Scientist: The target is the tail terminator from an unclassified Emalynvirus.

Target sequence: MFGVDPDPPAYPDGLALLVSLLTYRNPGLSVSEDAPRQRPEKYVRIEHLGGVEGPSGAFITPAFALQCYAMNTGDARRTCDDLLRQIKAAQFTHWDGVQIRAWETASLPHPFPDPAVSDRRRWQFAGSLGLSNL

Starting minibinder sequence: MSELEKLEEMFKKLEKAAENEDFKESLKIGGELSKELSEQMRKTKDEELREQYFALLLRVFDVVGDVVEEMREKKRASQ

Predicted starting complex, target first:
């Protein structure tokens, strides 16, 4: 175990947190920032959209878009709905040493075709997630 | 008593607080319980035990999620 670091702690990594949480909750589902090189039938990309920092850096509120690809519209929509529900259920709990605070939906799941990926349907939802290292 | 059994007892307290609609206590217990479960999952080297901690954590998510939904419902009804 490392001793006390005189620098302030690093910000929580919200992207890594969401990847870890959603992967644990959905065994076999590919969840990542970058699209997998070998694209499975169903996969999820999480795009970091920035966010804001609270006073003193005690917590952050990063923003994300979650893009759910599947072979048909129903599966893509259901994946979005399931992931949104899972993120909301984790509010005010802890995961992997990070306190999860409020999720705020910016856009509900909606169709969002990817013209570069013609053999998949894509649905997206987006929002921001409060996080603290406390 | 084992650490898992201790955390299961804490879960029963969470369920009781939620049943009593004690939202502040529910969120307090849920936060503390999820924190300890997440920590135990990181620390344990036994995969079977880690899965048991995770299963309990999912139950915590379910209860806390219901509490948050109830809080939002009551807030809307009071407007």

Colleague: All the structures and outcomes here are computed predictions, with no binding measurements behind them.

Scientist: Does Phe61Glu in the binder give stronger binding than the starting design, our first parent?

Colleague: No, predicted binding weakens greatly. Phe61, on the binder's helix 3, rests against the target's Leu21, Arg25, Ala89, Ala90 and Thr93. With glutamate, no reliable complex emerges, probably because a charge replaces a ring in a largely nonpolar patch.

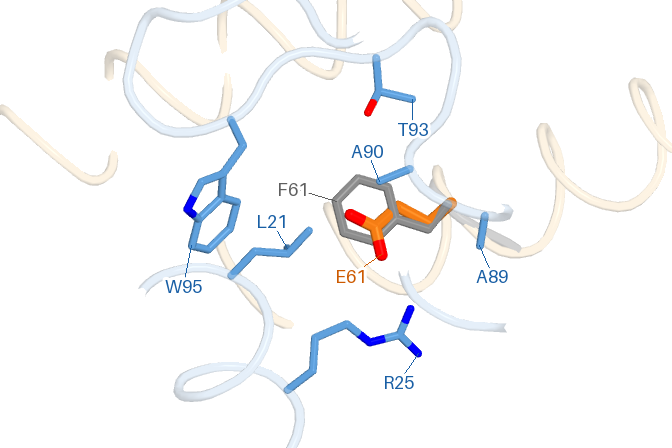
Phe61Glu laid onto the parent's pose near Leu21, Arg25, Ala89, Ala90 and Thr93, with the old side chain gray, the new one orange and target residues blue. Dashes in these pictures mark polar contacts in a single prediction; a bond that most other predictions lack is treated as absent in the text.

Scientist: Is Val64Asn with Arg72Lys a gain or a loss?

Colleague: A large predicted gain, making this the parent. Both lie on helix 3. Asn64 keeps valine's contact with the target's Thr93 and adds hydrogen bonds to the backbone of Ala89 and Gln91. Arg72 only grazed the target's Lys88, Gln91 and Trp103, and lysine just grazes Gln91. The amide's new bonds are the likelier cause, though neither substitution is tested alone.

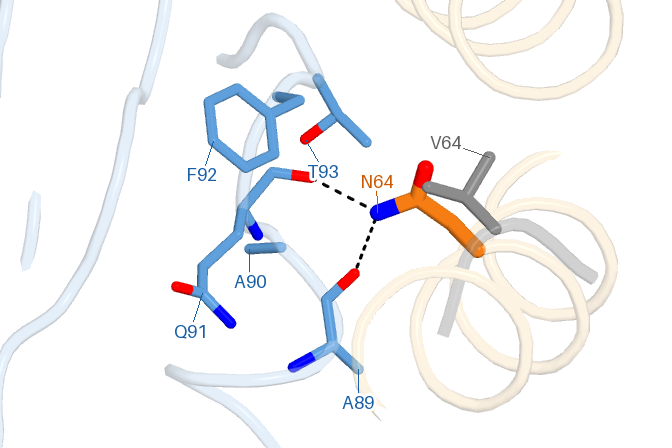
Val64Asn beside the target's Ala89, Gln91 and Thr93.

Scientist: Would you keep Ser34Ala or drop it?

Colleague: Drop it; predicted binding suffers badly. Ser34, on helix 2, touches the target's Thr93 and hydrogen-bonds to the His94 backbone. Alanine lacks the hydroxyl, and the complex becomes uncertain, suggesting that this small polar group is an anchor.

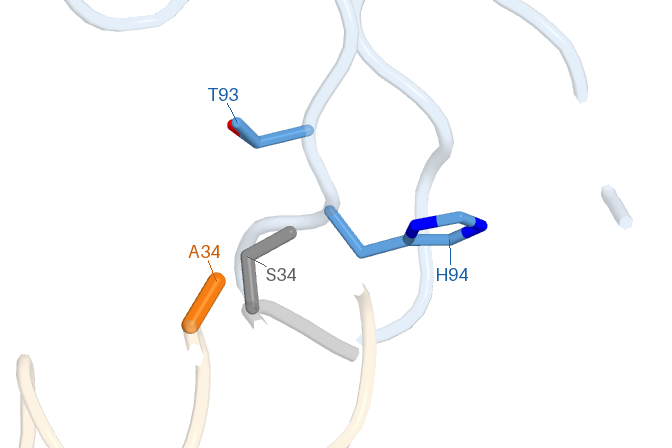
Ser34Ala beside the target's Thr93 and His94.

Scientist: What is the impact of Leu27Phe with Arg50Glu?

Colleague: Computed binding strength falls sharply, with no dependable binding arrangement. Leu27 on helix 2 only brushed the target's Phe92, and Arg50 on helix 3 only brushed its Tyr24. Such faint contacts don't explain the loss, and either substitution could be responsible.

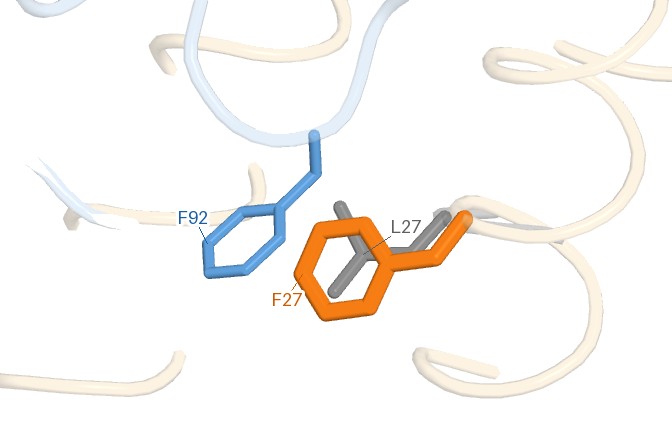
Leu27Phe beside the target's Phe92.

Scientist: Does Leu27Ala with Phe54Tyr enhance binding?

Colleague: No, it greatly reduces predicted binding. Ala27 loses leucine's light touch on the target's Phe92. On helix 3, Phe54 lay against the target's Tyr24, Arg25 and Trp95; tyrosine stays against both rings and hydrogen-bonds to the backbone of Tyr24 and Arg25. The binder's Ser38 and Phe61 also gain contacts, but its Arg42 loses a salt bridge to the target's Asp96, and its Asn64 stops packing against Thr93. New hydrogen bonds may not repay disruption elsewhere.

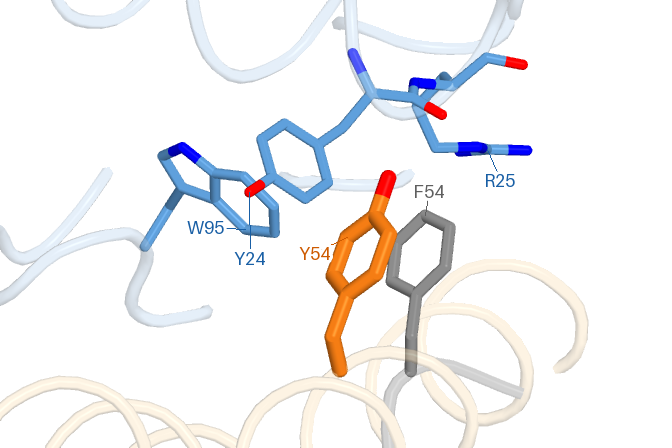
Phe54Tyr among the target's Tyr24, Arg25 and Trp95.

Scientist: Does Ser34Leu bind more strongly than the parent?

Colleague: No, it is predicted to be far weaker, and the binder cannot be placed reliably. Leucine adds bulk beside the target's Thr93 and His94, but like alanine it cannot make serine's hydrogen bond to the His94 backbone. The missing hydroxyl would account for both results.

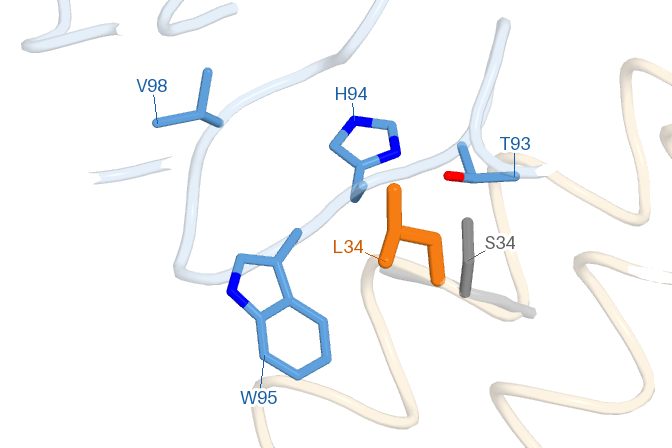
Ser34Leu laid onto the parent's pose near the target's Thr93, His94 and Trp95.

Scientist: Is Met41Ile with Phe61Met a gain or a loss?

Colleague: A loss, by the prediction. Met41 on helix 2 reached the target's Tyr24 and Trp95, whereas the shorter, branched isoleucine makes no lasting contact. Met61 keeps much of phenylalanine's patch, trading the target's Arg25 for Ala89 and Trp95. The binder's Asp62 gains a salt bridge to Arg25 and its Leu58 reaches Tyr24, but its Phe54 leaves Arg25 and its Asn64 loses the bond to Ala89. Staying hydrophobic is apparently not enough; shape seems to matter too.

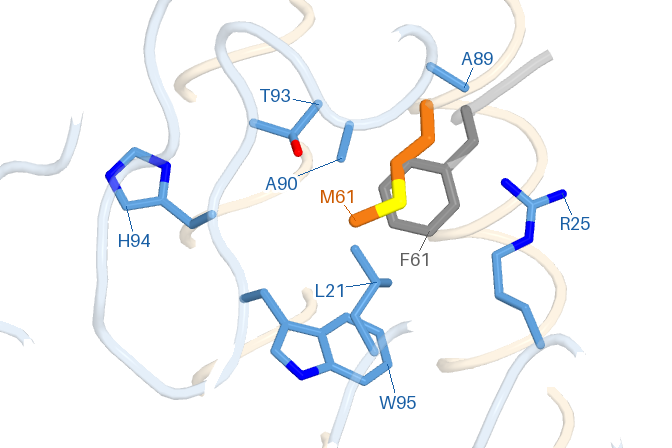
Phe61Met among the target's Leu21, Arg25, Ala89, Ala90, Thr93 and Trp95.

Scientist: Would you keep Gly31Lys with Glu69Lys or drop it?

Colleague: Either way; predicted binding hardly shifts, so the parent stays. On helix 2, Gly31's backbone hydrogen bond to the target's His94 gives way to lysine resting against that residue. On helix 3, Lys69 loses glutamate's salt bridge to the target's Lys88. Either those bonds matter little or the changes offset each other.

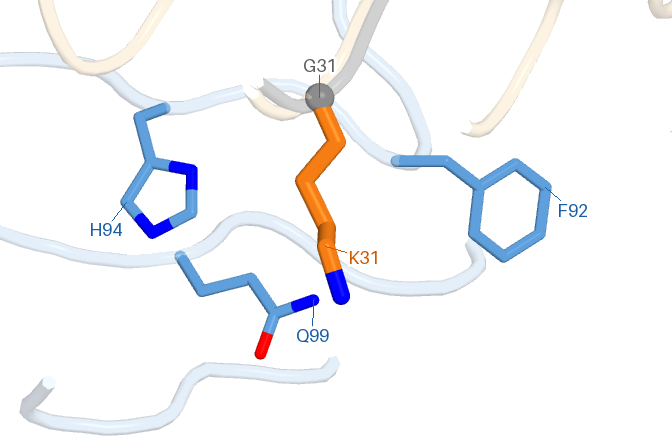
Gly31Lys near the target's Phe92, His94 and Gln99.

Scientist: What is the impact of Glu69Asn?

Colleague: Predicted binding strength is essentially unaffected, and the parent stands. The salt bridge to the target's Lys88 goes again, while the binder's Leu27 settles against the target's Phe92. That bridge looks dispensable, as charge pairs exposed to water often are.

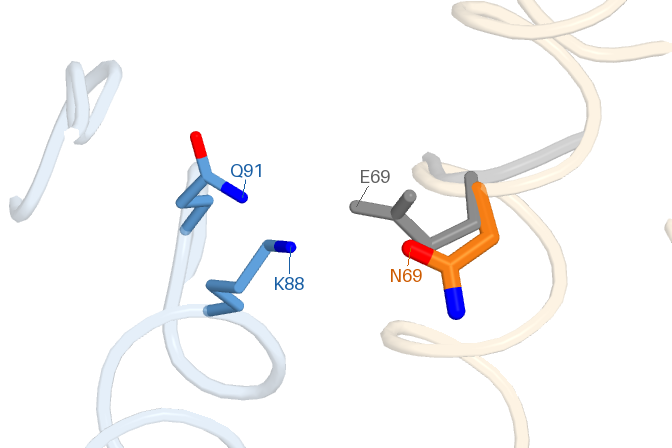
Glu69Asn near the target's Lys88 and Gln91.

Scientist: Does Leu57Ile with Asp62Leu enhance binding?

Colleague: No, modelled binding drops steeply. Both are on helix 3. Ile57 still meets the target's Trp95, while Leu62 loses aspartate's slight contact with its Arg25. The binder's Phe61 gains Trp95, but its Phe54 loses that ring and its Arg42 loses the bridge to Asp96. Altered packing or removing a negative charge near Arg25 could be the cause.

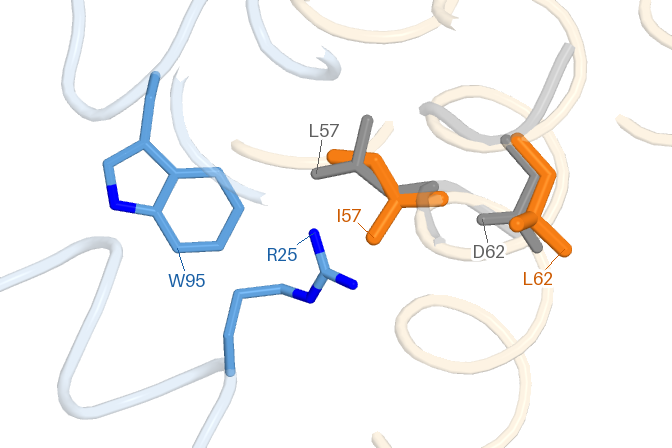
Leu57Ile and Asp62Leu beside the target's Arg25 and Trp95.

Scientist: Does Glu51Arg with Phe61His give stronger binding than the parent?

Colleague: No, expected binding is much weaker. On helix 3, Arg51 loses glutamate's marginal contact with the target's Tyr24. His61 touches the target's Ala89 and Ala90 and hydrogen-bonds to Thr93, but gives up Leu21 and Arg25, and the binder's Asn64 loses its bond to Ala89. A smaller, polar ring probably covers this patch poorly, though Arg51 may contribute.

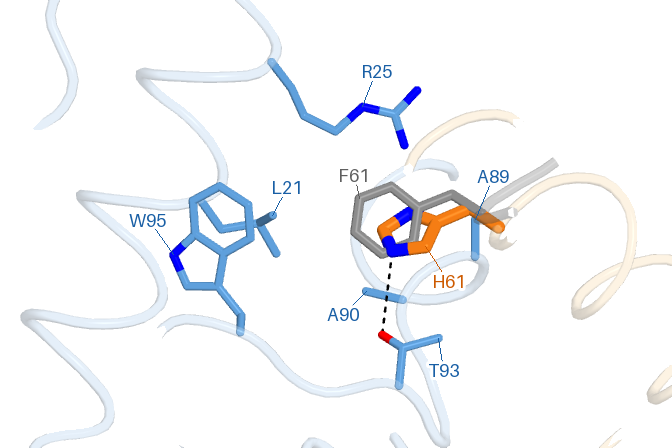
Phe61His among the target's Leu21, Arg25, Ala89, Ala90 and Thr93.

Scientist: Is Met41His a gain or a loss?

Colleague: A large predicted loss, with no trustworthy complex. Methionine's flexible, nonpolar chain fitted against the target's Tyr24 and Trp95. A rigid, polar histidine presumably cannot follow the same path, which would also fit isoleucine's loss of contact there.

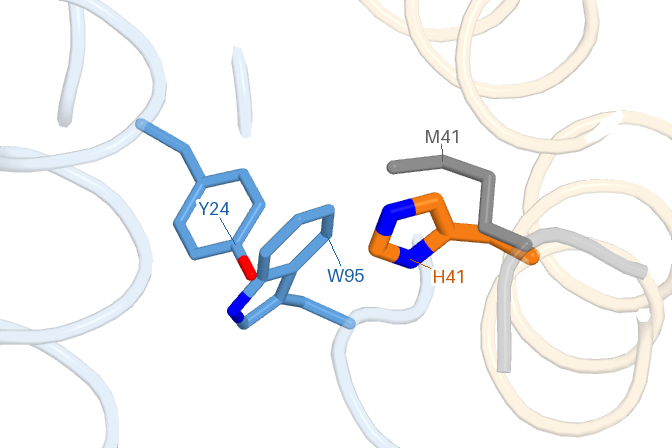
Met41His beside the target's Tyr24 and Trp95.

Scientist: Would you keep Ser38Pro or drop it?

Colleague: Drop it; computed binding suffers heavily and the binder's placement becomes uncertain. In the parent, Ser38 hydrogen-bonds to the backbone of the target's His94. Proline cannot do that, and it may also distort helix 2, which carries several neighboring contacts.

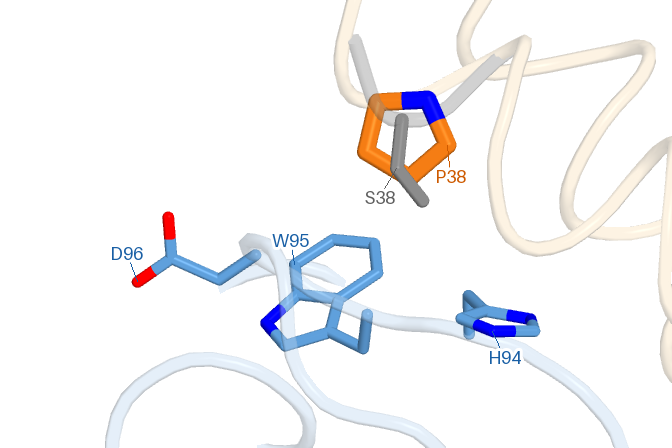
Ser38Pro laid onto the parent's pose near the target's His94, Trp95 and Asp96.

Scientist: What is the impact of Leu58Glu?

Colleague: Predicted binding strength increases, and this variant becomes the parent. Leu58 on helix 3 lay against the target's Arg25. Glutamate preserves that contact and adds a salt bridge, so it likely suits both the arginine's hydrocarbon stem and its charged tip.

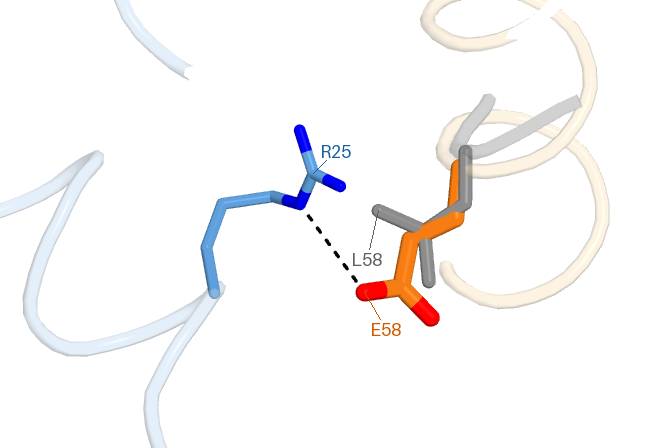
Leu58Glu beside the target's Arg25.

Scientist: Does Arg42Val with Val68Tyr enhance binding?

Colleague: No, predicted binding is greatly reduced, and no convincing complex forms. Valine on helix 2 cannot make Arg42's salt bridge to the target's Asp96. On helix 3, tyrosine may crowd the spot where Val68 met the target's Phe92. The two effects can't be separated.

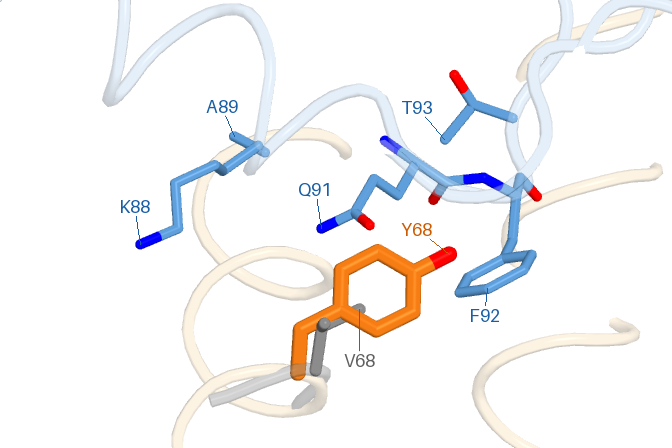
Val68Tyr laid onto the parent's pose near the target's Lys88, Gln91 and Phe92.

Scientist: Does Lys35Glu with Asp62Asn bind more strongly than the parent?

Colleague: No, modelled binding weakens drastically, leaving the arrangement in doubt. Lys35 on helix 2 rested on the target's His94, and Asp62 skimmed its Arg25. Glutamate might cover the histidine less well, and asparagine removes a charge that complements the arginine, but the contacts don't settle which matters.

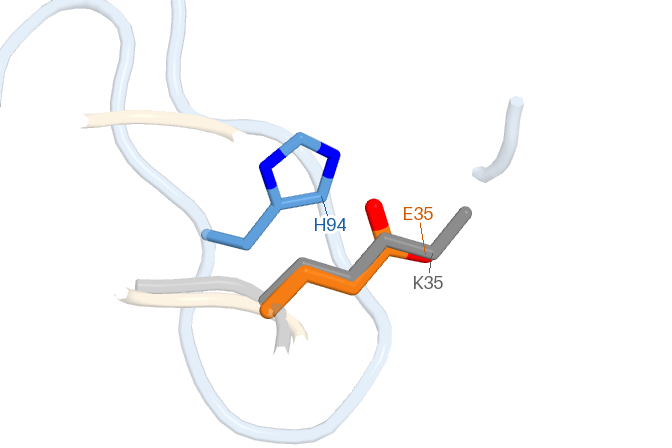
Lys35Glu laid onto the parent's pose beside the target's His94.

Scientist: Is Arg42Lys a gain or a loss?

Colleague: Neither; the prediction is about even, so the parent keeps arginine. Lysine makes the same salt bridge to the target's Asp96, suggesting that either long, positive side chain serves.

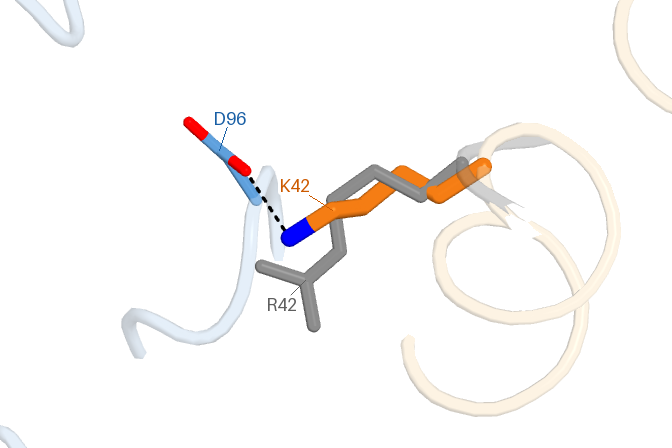
Arg42Lys beside the target's Asp96.

Scientist: Would you keep Lys35Tyr with Phe54Trp or drop it?

Colleague: Keep it; predicted binding improves. Tyr35 retains lysine's contact with the target's His94 and also reaches Leu134. Trp54 sets a larger ring against the same Tyr24, Arg25 and Trp95 that phenylalanine met. Elsewhere, the binder's Ser34 gains packing with His94, its Phe61 with Trp95, and its Asp62 forms a salt bridge with Arg25. Broader aromatic surfaces plausibly tighten the fit, though neither substitution can take the credit alone.

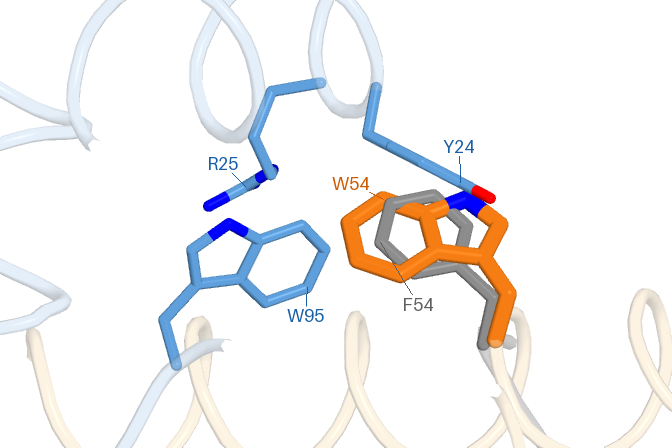
Phe54Trp among the target's Tyr24, Arg25 and Trp95.

Scientist: Which design is best overall?

Colleague: That last variant, which carries Lys35Tyr, Phe54Trp, Leu58Glu, Val64Asn and Arg72Lys. It is predicted to bind far better than the starting design, with a confidently modelled interface.

Final sequence: MSELEKLEEMFKKLEKAAENEDFKESLKIGGELSYELSEQMRKTKDEELREQYWALLERVFDVNGDVVEEMKEKKRASQ

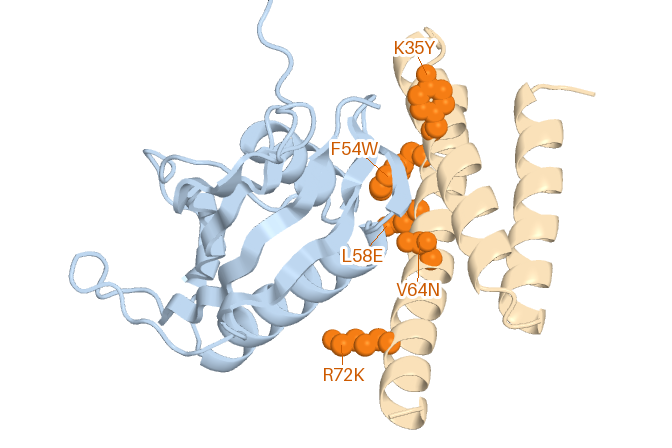
The final complex, with the target pale blue, the binder pale orange and the side chains that differ from the start as orange spheres.

Scientist: So what does this target want from a binder?

Colleague: The predictions favor nonpolar cover for the target's Leu21, Tyr24 and Trp95, supplied by the binder's Met41, Trp54, Leu57 and Phe61. They also favor small polar side chains that hydrogen-bond to the target's backbone from Ala89 to Asp96: serine at binder positions 34 and 38, and asparagine at 64. Around these, the binder's Tyr35 covers His94 and Leu134, and its Leu27 and Val68 meet Phe92.

For charges, they favor glutamate at binder position 58, probably with aspartate at 62, facing the target's Arg25, and arginine or lysine at 42 facing Asp96. The bridge from binder position 69 appears optional, and the binder's Lys72 remains near the like-charged Lys88 of the target.

They argue against removing the hydroxyl at binder position 34, putting proline at 38, or placing polar or charged groups at 41 and 61. Even hydrophobic replacements at those last two fare worse when made together, so shape seems to count alongside chemistry.